Mutating a minibinder against a Flavobacterium receiver domain

The target is a response regulator receiver domain-containing protein from Flavobacterium, and the sequence used may be just one domain of it. The site is one helix face and its neighbouring loops, where hydrophobic side chains lie among polar and charged ones.

Target sequence: MTNFIIVDDDNTSLLICTYTIHKFNPQAKVITFTEPEIALDKIAKGFGNYNEDIQTILFLDINMPTMTGWDFLDVFNNFDFKIKKRFLIYILSSSIEDFENKAIKYPFVTGYLSKPLKLHYLQDICSSQMPNLINY

Starting minibinder, 77 residues: MLTKKERKNLESIRQLLAFAIDDDDDDDVYVIKEKGKLKLYITDKKGIKEYREVGSLLSKDQARKILSKVEKILKEN

The two are predicted to dock like this:
Amino acid sequence: MTNFIIVDDDNTSLLICTYTIHKFNPQAKVITFTEPEIALDKIAKGFGNYNEDIQTILFLDINMPTMTGWDFLDVFNNFDFKIKKRFLIYILSSSIEDFENKAIKYPFVTGYLSKPLKLHYLQDICSSQMPNLINY
Amino acid sequence: MLTKKERKNLESIRQLLAFAIDDDDDDDVYVIKEKGKLKLYITDKKGIKEYREVGSLLSKDQARKILSKVEKILKEN
């Protein structure tokens, strides 16, 4: 079972992401949040149990009205390492931003992707970061 | 000159169009006006449809305002 979390205030983005992830793996568990603060609270409380070696892929939007994706990362980085190590964080953005300076500040972000989420993004991510998703 | 909200709406529309023309799959994307709301439908070769009521994302007034802004941008180019 593969866990995906999408944090994005745009319902169109959530629909596209959920559809694309389920086309890639119909058994994937997809959890969506339109409010980054609620997502952070759930992550901090452990989504139940983070005791296993299963990675969760987090797709994070940047431009959200109450808290930017950068603000989200600042809060996330303060979480216990046992929580943080379970996440592969990908920024999913409209692709017109220059992330060079931000990448230096947030080295724990695994990658930067342009919207819309594409099927080959998932193929590349899962073959290199989570081989169990590809070789099951 | 775009407001923060208008830019966000245009980015959402751009994403939808980019998804609709994506070469990674041959799924079709339809936008249907139904009961005064815009609904997004996605189909695959198996005939399975995903539905999203775009009207909950864009009211008719919001869509009209975005269209007006897009037309203004195109005219200025």

The binder's first helix lies against target Thr12, Ser13, Ile16 and Pro116, while an acidic loop and the second strand reach target Leu15, Tyr19 and Lys23. Every structure and effect described here comes from computation, not experiment. Each mutant is compared with the parent sequence, meaning the best design so far, and all mutations are in the binder.

1. What does Phe19Leu/Asp22Trp do? Predicted binding is reduced. In the parent sequence, Phe19 on the first helix rests against target Ile16, Tyr19 and Pro116, and loop residue Asp22 against target Lys118. The mutant cannot be placed reliably on the target, and either the lost ring or the bulkier, uncharged loop residue could be responsible.

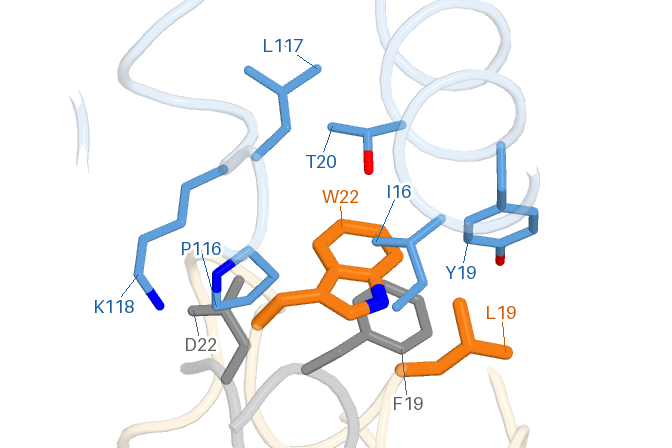
Phe19Leu/Asp22Trp, with old side chains in gray, new ones in orange and target residues, including Ile16, Tyr19, Pro116 and Lys118, in blue. These views use one predicted model apiece and draw its polar contacts as dashes; the text counts only contacts that most of the models share.

2. How does Ile42Arg fare? Predicted binding is essentially unchanged, and the mutation is not kept. Both side chains lie against target Tyr19 from the second strand, so arginine's long stem may stand in for isoleucine.

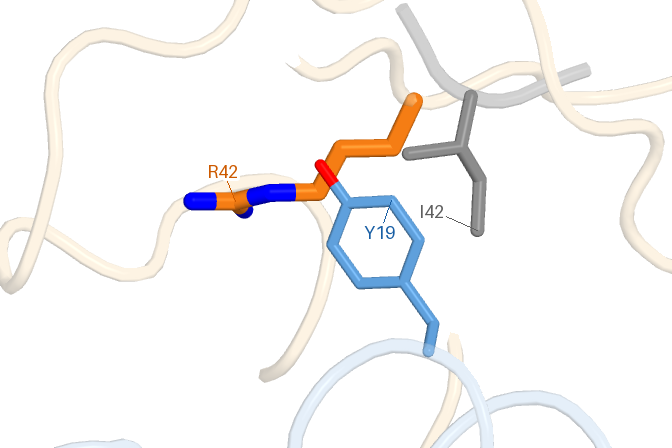
Ile42Arg beside target Tyr19.

3. What follows from Gln15Arg/Ile42Thr? This mutant comes out behind in the prediction. Gln15, on the first helix, hydrogen-bonds to target Ser13 and nestles against Ile16, Lys115 and Pro116, while binder Ile42 meets target Tyr19. No dependable arrangement emerges for the mutant, and the two effects cannot be separated.

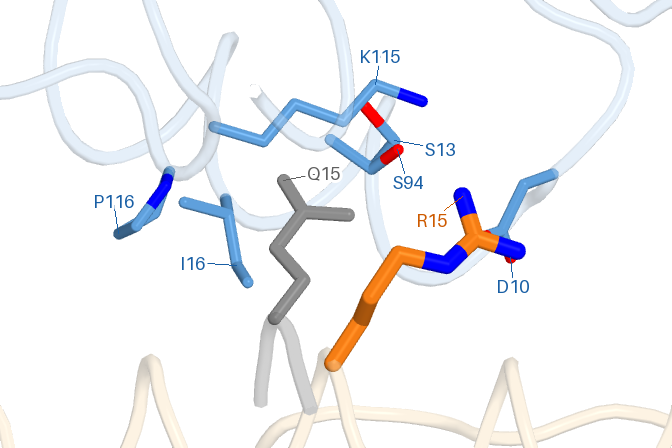
Gln15Arg, overlaid on the earlier design's pose, near target Ser13, Ile16, Lys115 and Pro116.

4. What about Gln15His/Asp25Met? It is predicted to bind much more tightly and becomes the parent sequence. His15 keeps glutamine's contacts, including the hydrogen bond to target Ser13, while loop position 25 moves from target Lys23 to Tyr19, a ring well suited to methionine. The binder shifts: its Asp22 and Asp26 form salt bridges with target Lys118 and Lys23 respectively, and its Asp28 hydrogen-bonds to Tyr19, though its Asp24 releases the backbone of target Leu119 and His120. Either mutation, or both, could drive the gain.

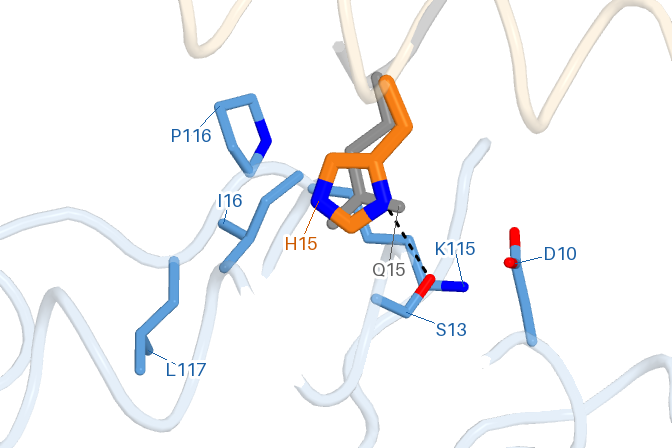
Gln15His among target Ser13, Ile16, Lys115 and Pro116.

5. What is the effect of Asp44Thr? Predicted binding stays about level, so Asp44 remains. Neither residue makes a lasting contact with the target from this loop position.

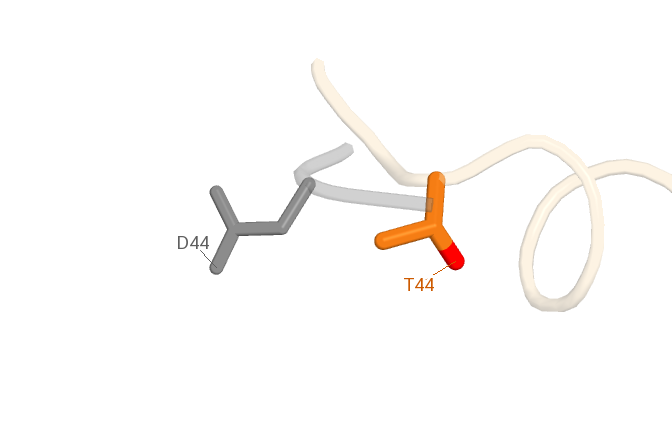
Asp44Thr, with the old binder overlaid on the new pose and no target residue close enough to draw.

6. How does Val29Ala/Leu40Phe compare? It is predicted to destabilize the complex greatly. Val29 on the first strand touches target Tyr19, and Leu40 on the second touches target Leu15 and Ile16. Neither replacement holds a contact, and binder Glu11, Asp26 and Asp28 lose interactions too. Alanine may be too short, phenylalanine too bulky, or both.

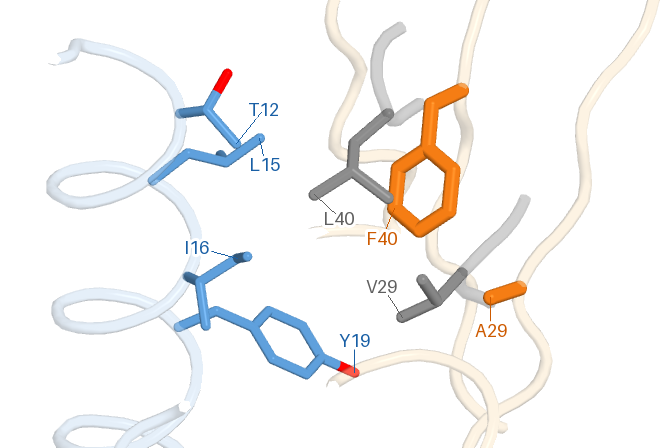
Val29Ala/Leu40Phe with target Thr12, Leu15, Ile16 and Tyr19.

7. What happens with Glu11Gln? Predicted binding is sharply reduced. Both residues sit against target Ser94 from the first helix, so the local contact does not explain it. Elsewhere, binder Asp28 and Val29 leave target Tyr19 as binder Asp27 engages it. The negative charge may matter, perhaps through longer-range attraction to target Lys115.

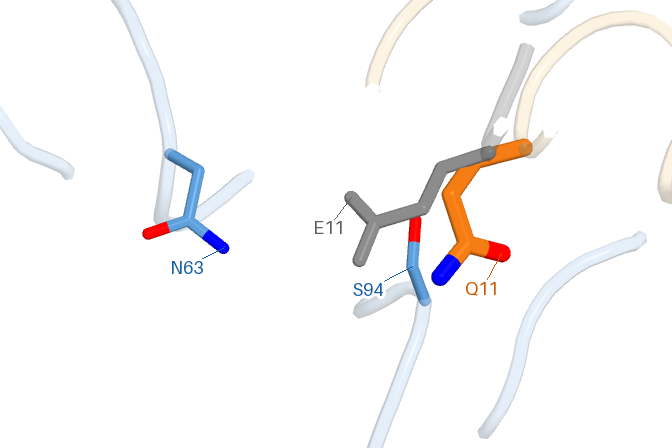
Glu11Gln near target Asn63 and Ser94.

8. Where does Leu16Asn leave the design? It comes out far behind in the prediction. Leu16 on the first helix presses against target Thr12, whereas asparagine only grazes Thr12 and Ile16, and binder Asp28 and Leu40 also lose contacts. A smaller, polar side chain probably covers this patch poorly.

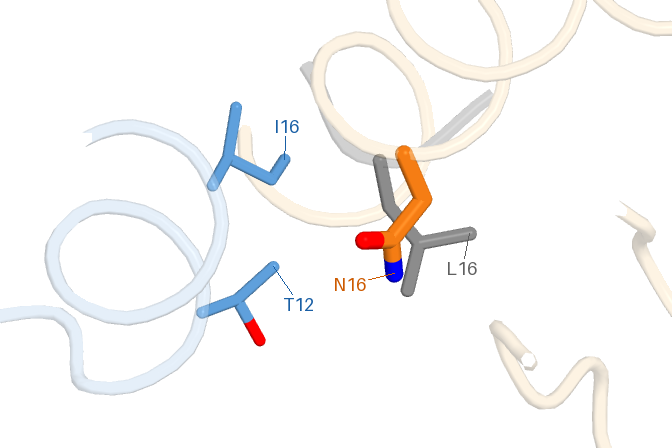
Leu16Asn beside target Thr12 and Ile16.

9. What does Ala63Gln do? Predicted binding is improved, and the mutation joins the parent sequence. Position 63 lies on the third helix with no persistent target contact before or after, so the contacts offer no explanation. An indirect effect on the binder's fold is possible.

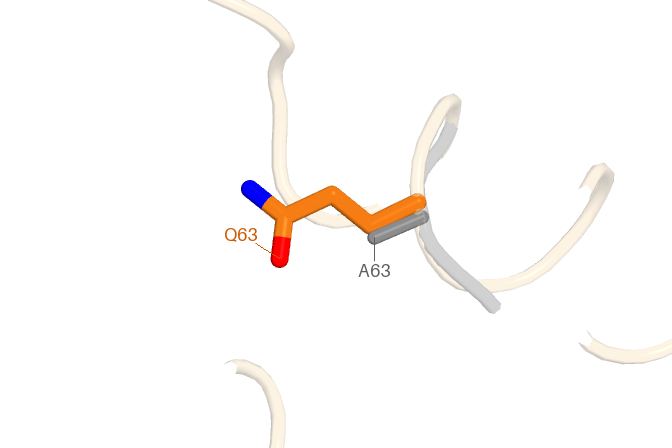
Ala63Gln, with no target residue close enough to draw.

10. How does His15Asn fare? It is predicted to bind much more weakly. His15 hydrogen-bonds to target Ser13 and fits against Ile16, Lys115 and Pro116, but the mutant's placement is uncertain. Asparagine, smaller than histidine or glutamine, may be unable both to reach Ser13 and to fill the space.

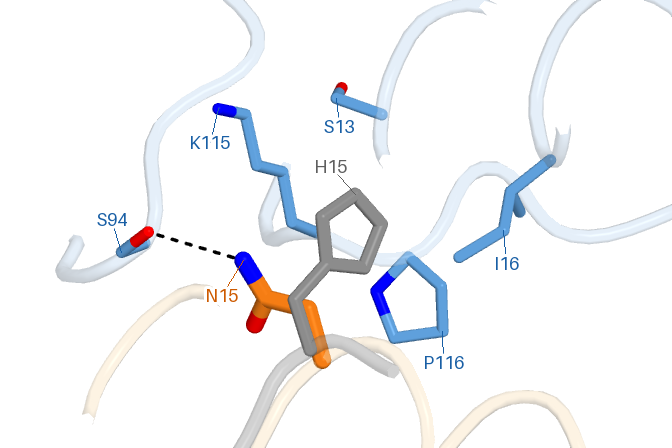
His15Asn among target Ser13, Ile16, Lys115 and Pro116.

11. What comes of Ile42Leu? It is predicted to diminish binding severely. Leucine still meets target Leu15 and Tyr19, but binder Asp28, Val29 and Leu40 each lose an interaction, while binder Met25 and Arg52 gain some. Since arginine is tolerated here in the starting design, the trouble may be leucine's particular branching in the shifted interface.

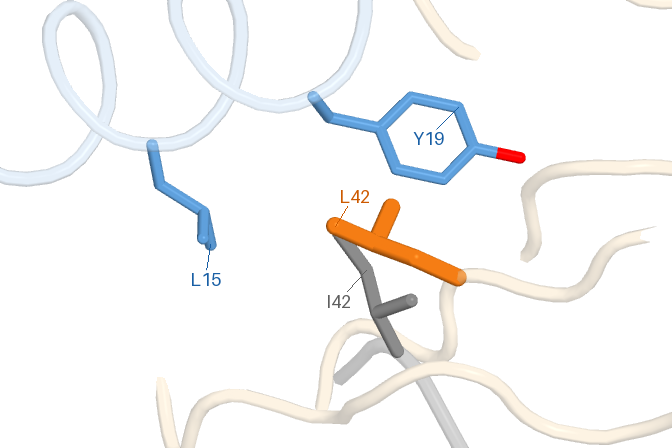
Ile42Leu beside target Leu15 and Tyr19.

12. What about His15Asn/Leu40Phe? Predicted binding is greatly reduced. The parent sequence has His15 at target Ser13 and Leu40 on target Leu15 and Ile16, while the mutant finds no trustworthy position. His15Asn alone does similar damage, so this says little about Phe40.

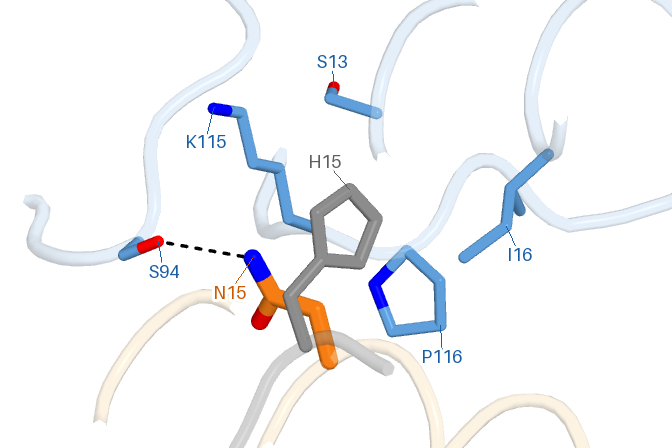
His15Asn with target Ser13, Ile16, Ser94, Lys115 and Pro116.

13. How does Leu40Ile compare? It comes out behind in the prediction. Leucine lies against target Leu15 and Ile16, but isoleucine merely brushes target Thr12 and Leu15. Branching nearer the backbone probably shortens its reach into this hydrophobic patch.

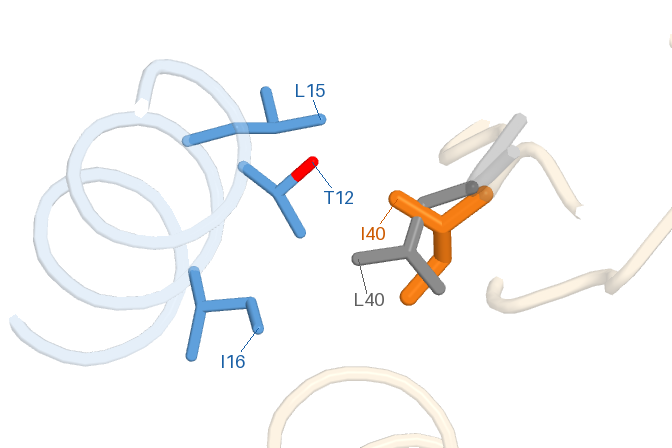
Leu40Ile near target Thr12, Leu15 and Ile16.

14. What is the effect of Asp28Asn? Predicted binding is about the same, and Asp28 stays. Asparagine no longer leans on target Tyr19 but preserves the hydrogen bond to it, suggesting that this loop position does not need a charge.

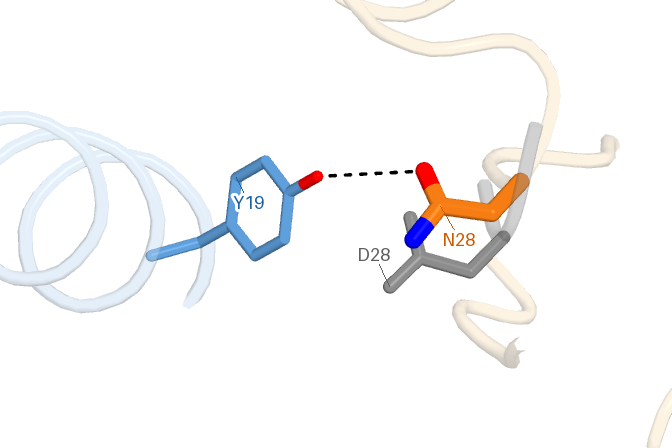
Asp28Asn beside target Tyr19.

15. What happens with Leu40His? The mutant is predicted to bind far more weakly. Histidine gives up leucine's contacts with target Leu15 and Ile16, and binder Val29 leaves target Tyr19, although binder Met25 gains target Leu119. A flat, polar ring seems a poor match for this aliphatic surface.

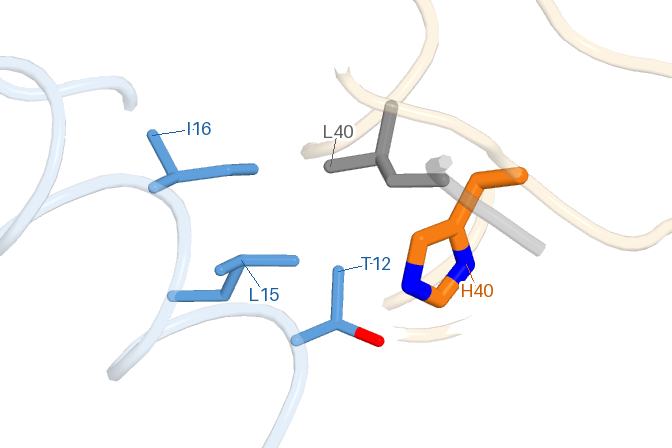
Leu40His near target Thr12, Leu15 and Ile16.

16. What follows from Asp26Trp? A large destabilization of the complex is predicted. The loop trades a salt bridge with target Lys23 for tryptophan packing against Tyr19 and Lys23, and binder Asp28 loses its hydrogen bond to Tyr19. The added surface apparently cannot repay the lost polar interactions.

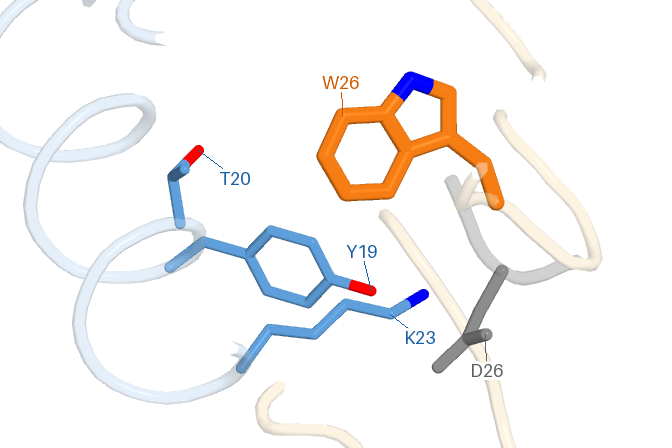
Asp26Trp with target Tyr19, Thr20 and Lys23.

17. How does His15Arg fare? It falls far behind in the prediction. Histidine's fit between target Ser13, Ile16, Lys115 and Pro116 gives way to a complex that cannot be modelled with confidence. Arginine may be too long for the space, and target Lys115 may repel its charge.

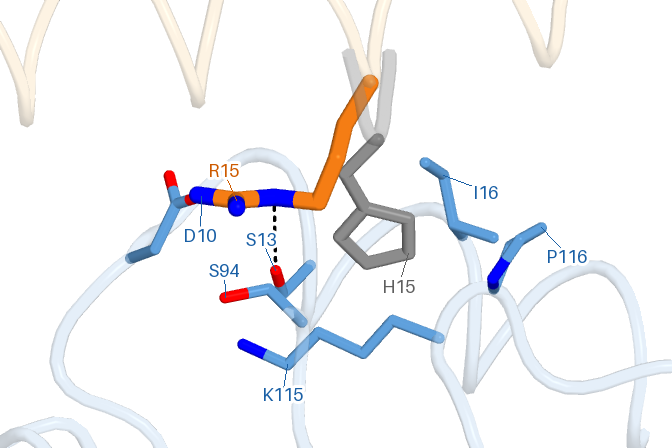
His15Arg among target Asp10, Ser13, Ile16, Lys115 and Pro116.

18. What does Leu16Glu/Asp22Ser do? It is predicted to diminish binding strongly. The mutations remove the leucine on target Thr12 and the aspartate paired with target Lys118, and no reliable arrangement results. Leu16Asn suggests that polarity at position 16 is costly, but the missing salt bridge could also contribute.

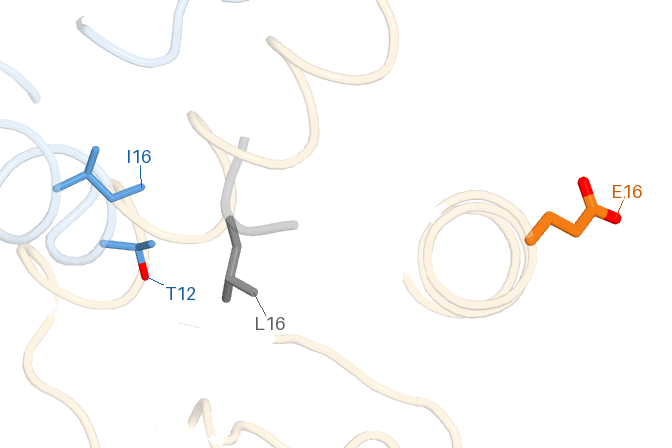
Leu16Glu, overlaid on the earlier design's pose, beside target Thr12 and Ile16.

19. What comes of Ser12Asn? Predicted binding is effectively unchanged, and Ser12 is retained. On the first helix, a hydrogen bond to target Asp10 becomes simple packing. Binder Lys8 gains a salt bridge with target Asp61 but nears the like charge of target Lys115, and binder Val29 and Leu40 lose contacts, so gains and losses may cancel.

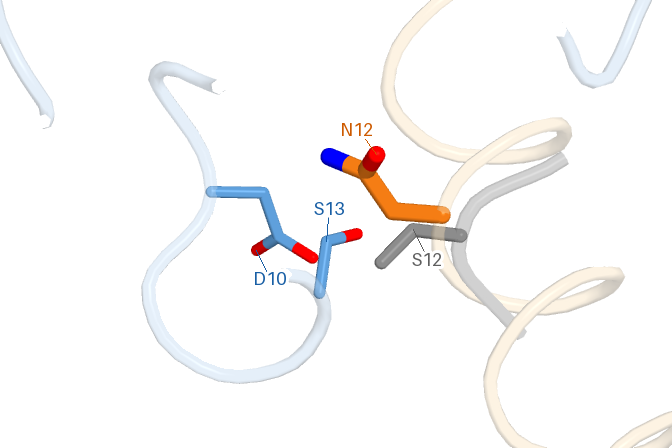
Ser12Asn near target Asp10 and Ser13.

The best design overall carries Gln15His/Asp25Met/Ala63Gln. It is predicted to bind much more tightly than the starting design, with a confidently modelled interface.

Final sequence: MLTKKERKNLESIRHLLAFAIDDDMDDDVYVIKEKGKLKLYITDKKGIKEYREVGSLLSKDQQRKILSKVEKILKEN

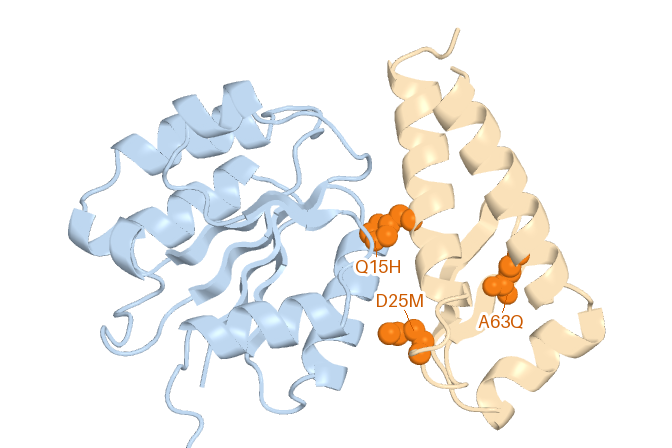
The whole final complex, with the target in pale blue, the binder in pale orange and side chains that differ from the start as orange spheres.

What does this target want from a binder? The predictions favor a helix with histidine at position 15, hydrogen-bonded to target Ser13 and fitted against Ile16, Lys115 and Pro116. Around it they favor hydrophobic Leu16 on target Thr12 and acidic Glu11 by target Ser94. Binder Phe19 spans target Ile16, Tyr19 and Pro116, though its contribution is not isolated.

Beside the helix, the predictions favor leucine at binder position 40 for target Leu15 and Ile16, and isoleucine over leucine at 42. In the loop they favor an acid at 26 facing target Lys23, and accept either aspartate or asparagine at 28 for target Tyr19. Binder Met25 and Val29 on that ring, and Asp22 at target Lys118, belong to the favored arrangement but are tested only in double mutants. Binder Gln63 is favored without an evident contact.

The predictions argue against asparagine or arginine at binder position 15, polar residues at 16 or 40, glutamine at 11 and tryptophan at 26. At 40 and 42, even exchanging leucine and isoleucine reduces predicted binding, so shape appears to matter as well as hydrophobicity.